Shaping a nanobody against an N-acetyltransferase

Our starting design is a nanobody whose binding loops lie mainly against the strands of its target, an N-acetyltransferase. Every structure and every change in binding here comes from a computer model judging predicted interfaces, not from measurement.

The nanobody begins as: EVQLVESGGGLVQPGGSLRLSCAASGFDFFYSFMSWVRQAPGKGLEWIGRILPLGSTKYNPSLKSLVTISRDNSKNTLYLQMNSLRAEDTATYYCAKVYGYREGLDELAQIDYWGQGTTVTVSS

The target is: MTIQYLEGKHRFYVPGLAGEPDVAEVTFQREGDNIGIIDHIYVNPNYRGQGIAEHLFELAVEKLKQEGRKIIPVCSYAKVQFERKTHLQHLLVKE

The predicted pose of the binder on its target:
Amino acid sequence: MTIQYLEGKHRFYVPGLAGEPDVAEVTFQREGDNIGIIDHIYVNPNYRGQGIAEHLFELAVEKLKQEGRKIIPVCSYAKVQFERKTHLQHLLVKE
Amino acid sequence: EVQLVESGGGLVQPGGSLRLSCAASGFDFFYSFMSWVRQAPGKGLEWIGRILPLGSTKYNPSLKSLVTISRDNSKNTLYLQMNSLRAEDTATYYCAKVYGYREGLDELAQIDYWGQGTTVTVSS
Repeated sequence: MTIQYLEGKHRFYVPGLAGEPDVAEVTFQREGDNIGIIDHIYVNPNYRGQGIAEHLFELAVEKLKQEGRKIIPVCSYAKVQFERKTHLQHLLVKE
Repeated sequence: EVQLVESGGGLVQPGGSLRLSCAASGFDFFYSFMSWVRQAPGKGLEWIGRILPLGSTKYNPSLKSLVTISRDNSKNTLYLQMNSLRAEDTATYYCAKVYGYREGLDELAQIDYWGQGTTVTVSS
């Protein structure tokens, strides 16, 4: 089964079947010209274990990186991903 | 453990100004959205505004002319400046940590930690 990832203005998401809620999403904000904030990741529990949250995270990071933005991870999933993925830490806004 | 401790409340005359402070500990303050909320006696909670990690703000439109939210990330402190205070601004003011922000959702539903509040009384 192929998971379909769609892009919105402030998110990437996996749509549900017709008339049903979205299966998963990552949302982000832009602060000024140079900063992106990843603030929410959700995956429907019935779809866990398929790498959906990680792929959504990667899509958001790549989008913000392509815009030339450093990233503030606000949600706990995003914080953990930046801790684990040392190759992404150069994008991290540090306090 | 997350702690949010408000201070700076008290009695102020109508037309006066007041700055409230909120000392935050037990979490990564820089990586958090923060908010102020108030509750007048006998009324429900009223969202005042929220502030992003680098200082960008959004306010309740009905309160925008009254308030300014700011933060000092080096001191882990959130501030609320209130000016031209009126009797109807008498309330308990709460510092709040925001879980996550999603446009279109109820602003209060996105708060995961609350301070104990500080009381402001605007009276002659």

Numbering is sequential along each chain, not by an antibody scheme. In the nanobody's CDR1, F30 and Y31 gather around target I72 and its neighbours, while F33 covers target I37 and V74. In CDR2, L52, P53 and L54 lie against target isoleucines, and residues 54 to 56 hydrogen bond to target E31. From CDR3, Y101 touches target Q29 and R102 forms a salt bridge with target E25. Each variant is made from, and compared with, the best design so far, which we call the template.

We begin with F to T at position 30 and F to Y at position 33, and get a poorer predicted binder. In the template, F30 rests on target I72, V93 and E95, and F33 on target Q29, I37, D39 and V74. Threonine offers less nonpolar surface and tyrosine adds a hydroxyl to accommodate. Either could hurt, but the variant cannot be placed reliably on the target.

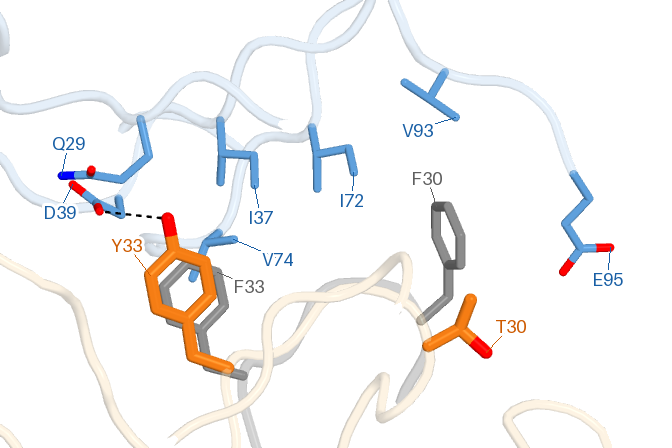
F to T at position 30 and F to Y at position 33, with old side chains gray, new ones orange, and target residues, including I37, I72 and V74, blue. Here and below, any dashes link polar atoms that lie close in one sampled model; the text follows the consensus of the predictions, so the two can differ.

Changing S to Y at position 56 also makes a poorer predicted binder. The serine sits against target E31 and hydrogen bonds to it through both backbone and side chain. Where the tyrosine goes is uncertain, but its hydroxyl lies at the far end of a ring, probably too distant to do the same job.

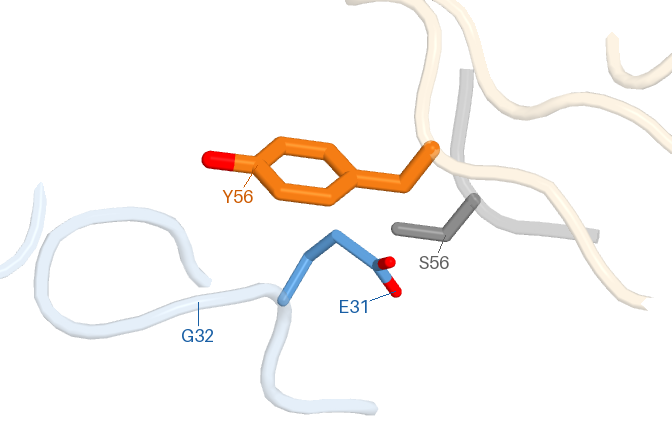
S to Y at position 56, beside target E31 and G32.

Next is P to N at position 53, and this variant is a better predicted binder. Proline touches target I37 and I72, whereas asparagine keeps only I72. Elsewhere, the nanobody's Y101 gains a backbone hydrogen bond to target Q29. Perhaps releasing proline's constraint on the backbone lets the loops settle more comfortably. The template now carries N53.

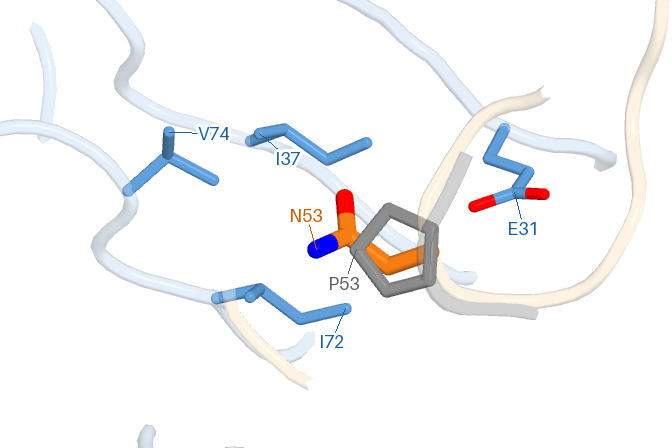
P to N at position 53, with target E31, I37, I72 and V74.

With F to N at position 30, we have a far poorer predicted binder. The template's ring lies against target I72 and E95, and the variant finds no dependable arrangement. This mutation comes alone, so position 30 clearly matters, probably because a small polar amide cannot cover an isoleucine as phenylalanine does.

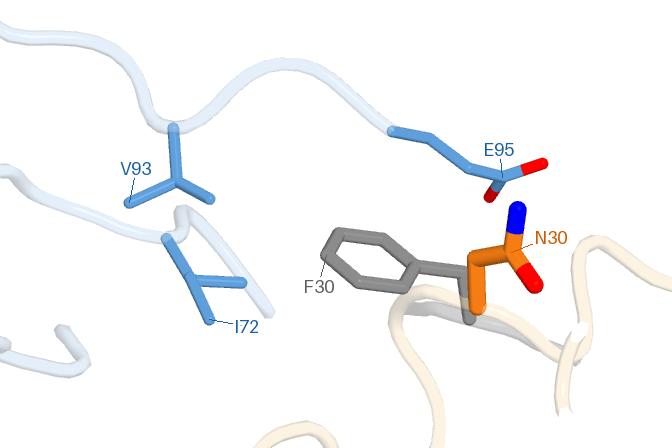
F to N at position 30, laid onto the template's pose near target I72, V93 and E95.

Now take G to I at position 55, R to F at position 102 and E to R at position 103. The result is a much poorer predicted binder, with no trustworthy placement. Phenylalanine cannot keep R102's salt bridge to target E25, and isoleucine may strain the turn where G55's backbone bonds to target E31. The nanobody's E103 has no stable contact to lose, though reversing its charge could still contribute.

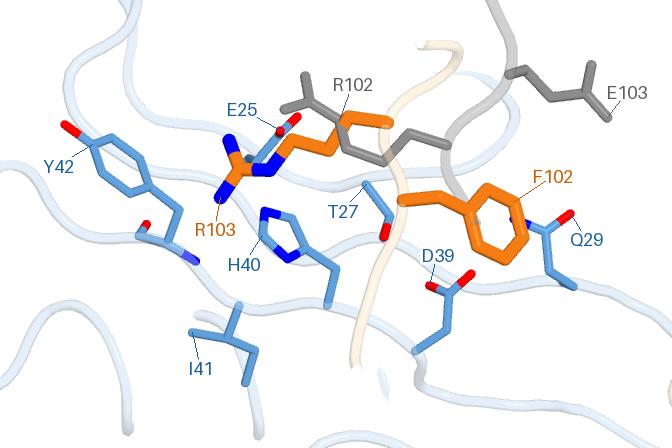
R to F at position 102 and E to R at position 103, overlaid on the template's pose near target E25, T27 and H40.

Pairing F to L at position 33 with G to D at position 104 gives a better predicted binder. Phenylalanine touches target I37, D39 and V74, while the smaller leucine keeps just V74, and the nanobody's Y99 now meets target H40. Position 104 has no lasting contact before or after. A trimmer hydrophobic side chain may let CDR3 approach, but we cannot divide the credit. Both mutations join the template.

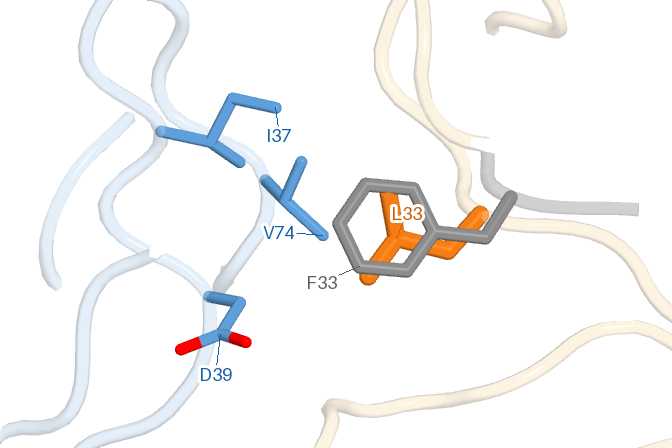
F to L at position 33, facing target I37, D39 and V74.

A variant with G to Y at position 55 and Y to K at position 101 is a far poorer predicted binder. In the template, G55 bonds to target E31, while Y101 leans on target Q29 and makes a backbone hydrogen bond to target D39. The new contacts are unresolved. Position 55 may again lack room for a side chain, or flexible lysine may be a weak substitute for a flat ring.

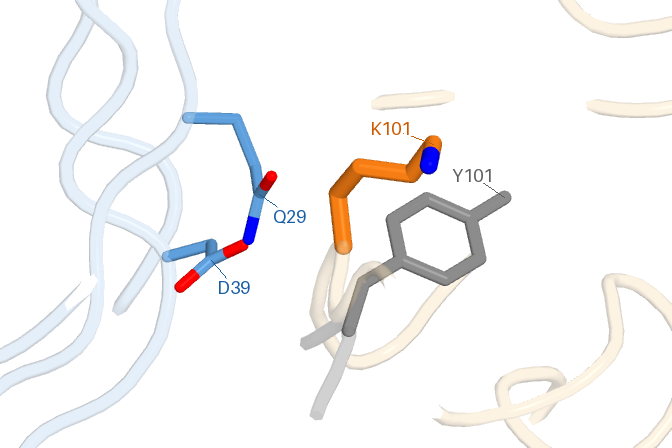
Y to K at position 101, near target Q29 and D39.

What about L to Y at position 33, N to V at position 53 and E to D at position 103? Together they make a much poorer predicted binder, whose position on the target is unclear. Beforehand, L33 touches target V74, N53 touches target I72, and E103 only grazes target H10. The larger ring or valine's branching near the backbone could disturb the fit, but neither is tested alone.

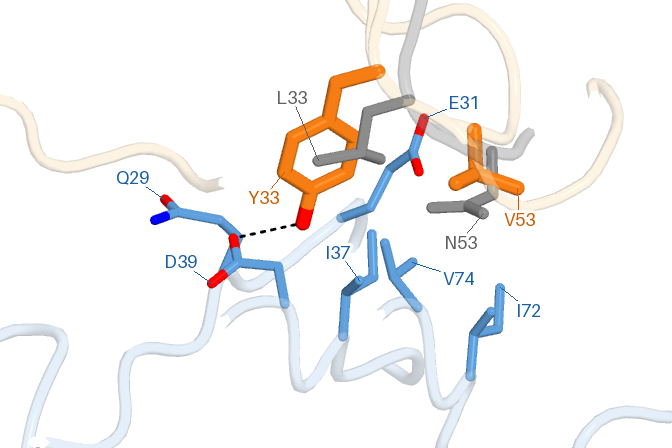
L to Y at position 33 and N to V at position 53, with target I37, D39, I72 and V74.

Combining Y to W at position 99, E to D at position 103 and E to P at position 107 produces a better predicted binder. Tryptophan rests on target H40 as tyrosine does, position 103 still just brushes target H10, and position 107 still has no consistent partner. The contacts therefore do not explain the gain, although a broader ring or a stiffer loop might. All three mutations go forward. Since D103 also appears in the preceding variant, it is evidently tolerable in suitable company.

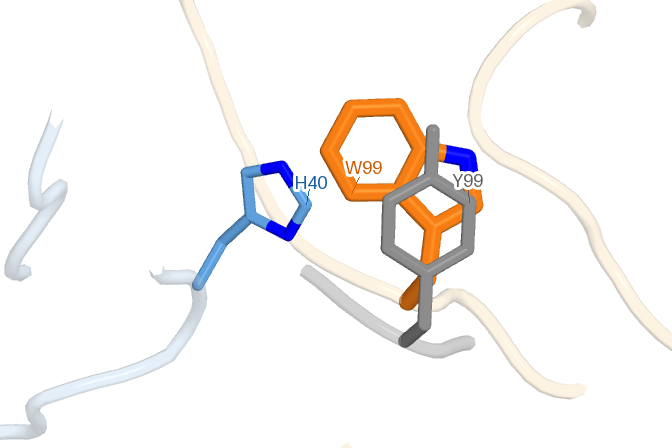
Y to W at position 99, beside target H40.

In CDR2, we change L to F at position 52, G to P at position 55 and S to K at position 56. This is a far poorer predicted binder, and no convincing complex emerges. The template's L52 nestles among target Q29, E31 and I37, while G55 and S56 hold that same glutamate. Lysine might seem a natural partner for it, but proline removes a backbone NH and the serine hydroxyl is gone. Local geometry may count for more than opposite charge.

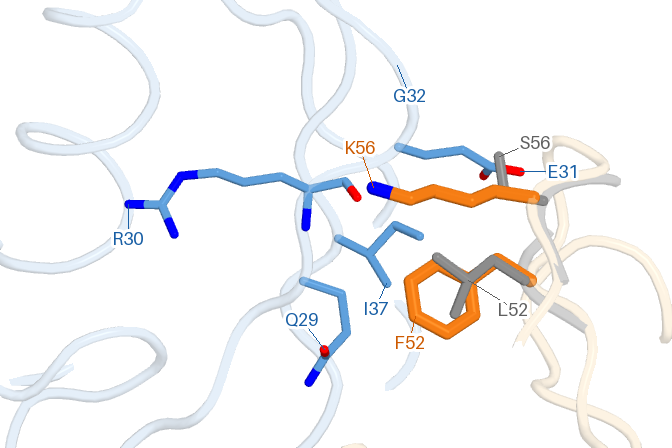
L to F at position 52 and S to K at position 56, laid onto the template's pose by target Q29, E31 and I37.

Changing L to Y at position 33 and N to P at position 53 leaves us with a much poorer predicted binder. Here we can inspect the new interface. Tyrosine keeps leucine's current contacts with target D39 and V74, adds target I37, and hydrogen bonds to D39. The nanobody's Y31 also gains a bond to the backbone of target V93. Proline, however, retains the packing on target I37 and I72 but loses the backbone hydrogen bond that N53 makes to target E31 in this template. The nanobody's L52 and Y101 also stop packing against target Q29. These losses apparently outweigh the gains.

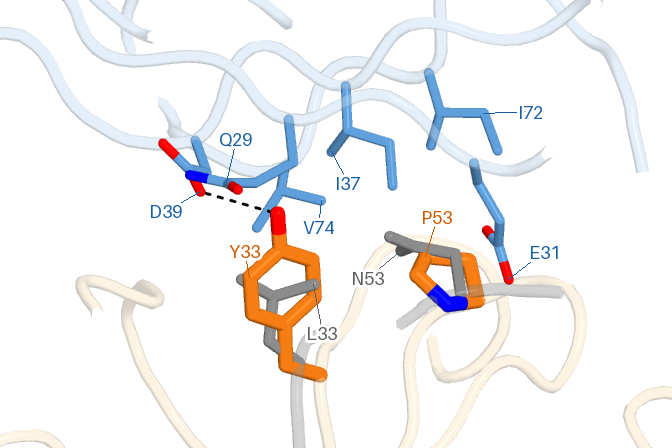
L to Y at position 33 and N to P at position 53, among target Q29, E31, I37 and D39.

We return to S to Y at position 56, now on the current template, and it is a far poorer predicted binder. The serine still grips target E31 by backbone and side chain, and the tyrosine variant again lacks a reliable fit. A loss in both backgrounds suggests that this spot suits a short hydrogen bond donor better than a bulky one.

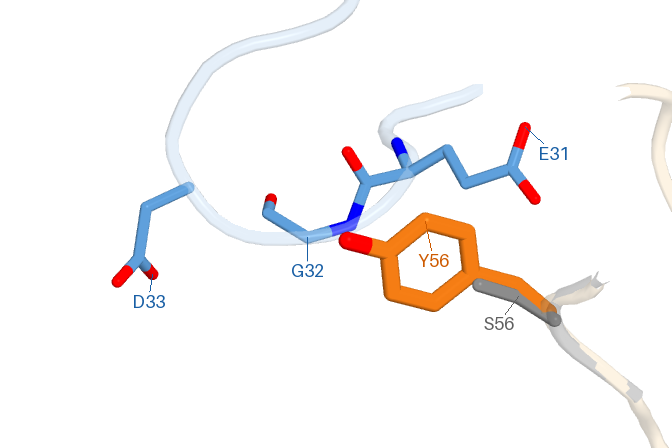
S to Y at position 56, superimposed on the template's pose beside target E31, G32 and D33.

Another variant carries F to M at position 30, L to E at position 52 and D to L at position 103. It comes out a much poorer predicted binder, too uncertain in placement to show new contacts. Glutamate would put a negative charge where L52 meets target I37 and the acidic E31, which plausibly causes repulsion. Methionine also gives up the ring against target I72, V93 and E95, while D103 has only a glancing touch on target H10 to lose.

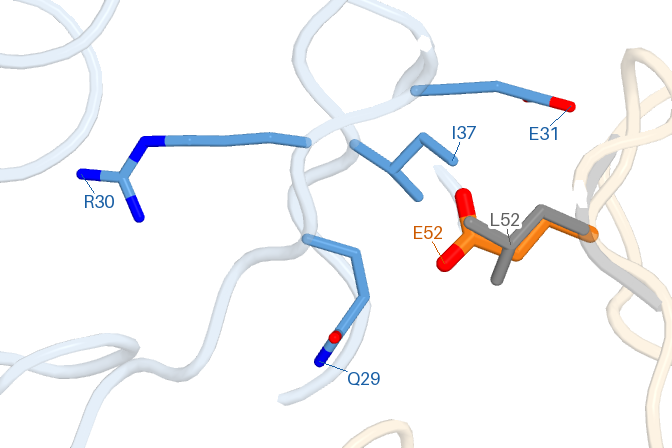
L to E at position 52, laid onto the template's pose near target Q29, E31 and I37.

With Y to I at position 31 and G to K at position 100, the nanobody is a far poorer predicted binder. Tyrosine spans target I72, P73 and K79, but isoleucine reaches only K79. Where glycine merely skims target D39, lysine forms a salt bridge with target E25 and lies against target H40. Meanwhile, the nanobody's L33 leaves target V74, and its R102 presses against the likewise positive target R11. The new salt bridge seems unable to repay the lost hydrophobic packing and possible crowding of charges.

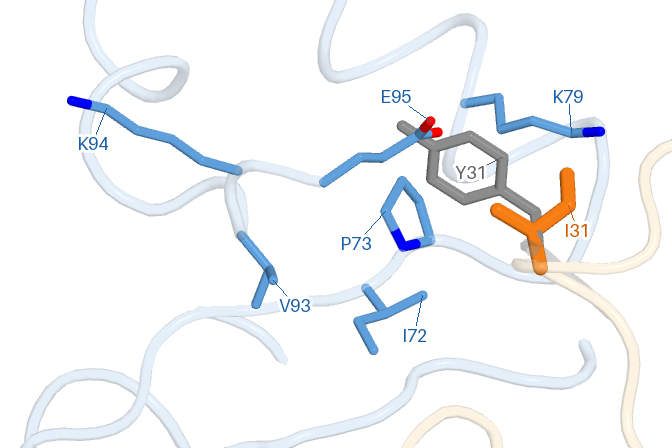
Y to I at position 31, with target I72, P73 and K79.

Consider F to W at position 30, L to I at position 52 and D to S at position 103. These yield a much poorer predicted binder with no settled binding mode. The first two remain hydrophobic but alter the shapes that fit target I72, V93 and E95 and target Q29, E31 and I37, respectively. As D103 hardly reaches target H10, shape at position 30 or 52 is the likelier problem.

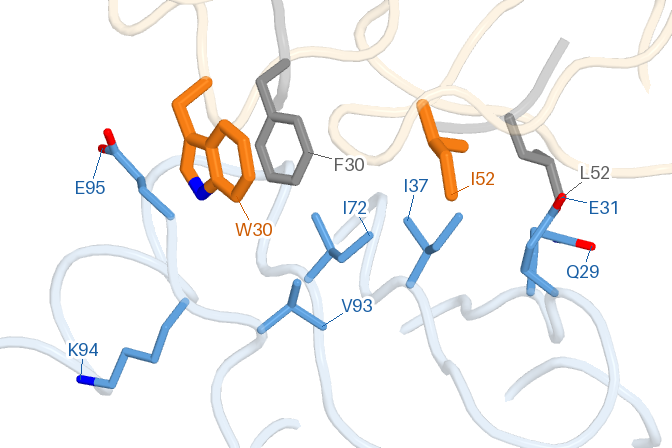
F to W at position 30 and L to I at position 52, with target E31, I37, I72 and V93.

From F to V at position 30 and L to Y at position 54 comes a far poorer predicted binder. Both original residues touch target I72, and L54 also meets target E31 and I35, with a backbone bond to E31. Valine may leave a gap while tyrosine overfills its site, though without a credible structure that remains an inference.

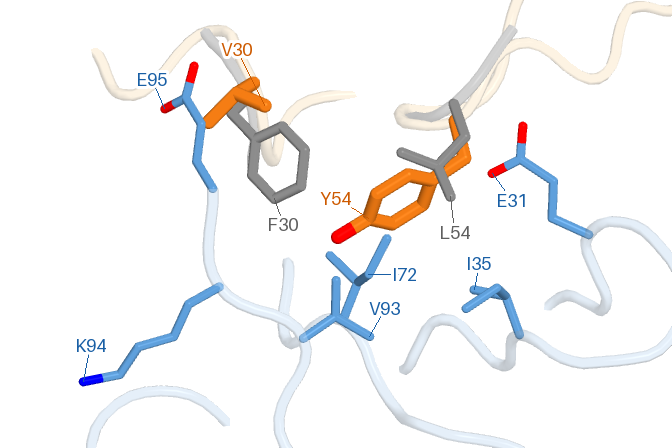
F to V at position 30 and L to Y at position 54, overlaid on the template's pose near target E31, I35, I72 and V93.

The best design overall is thus the template carrying L33, N53, W99, D103, D104 and P107. It is a far better predicted binder than the start, and its interface is modelled with moderate confidence.

Its sequence is: EVQLVESGGGLVQPGGSLRLSCAASGFDFFYSLMSWVRQAPGKGLEWIGRILNLGSTKYNPSLKSLVTISRDNSKNTLYLQMNSLRAEDTATYYCAKVWGYRDDLDPLAQIDYWGQGTTVTVSS

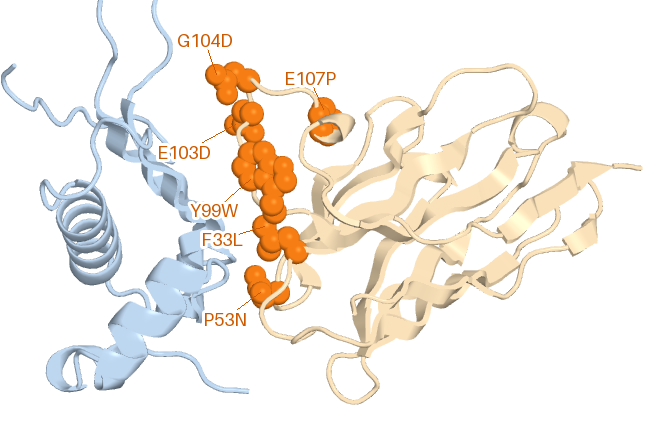
The whole final complex, with the target pale blue, the nanobody pale orange, and side chains that differ from the start as orange spheres.

So what does this target want? The predictions favor well-fitted hydrophobic cover around target I72: aromatic F30 and Y31 from CDR1, with L52 and L54 extending over target I37 and I35. They favor a compact turn at binder positions 53 to 56 that offers its backbone to target E31, with asparagine rather than proline at 53, glycine at 55 and serine at 56. The best design also sets L33 against target V74, W99 against target H40, Y101 against target Q29 and R102 against target E25, although none of these is tested alone.

The predictions disfavor a small polar residue at binder position 30 and tyrosine at 56. Less certainly, because the mutations come in groups, they disfavor tyrosine at 33, any replacement tried at 52, 54 or 55, and losing the ring at 31. An added hydrogen bond or salt bridge is not expected to help if it costs the cover over target I72 or the hold on target E31.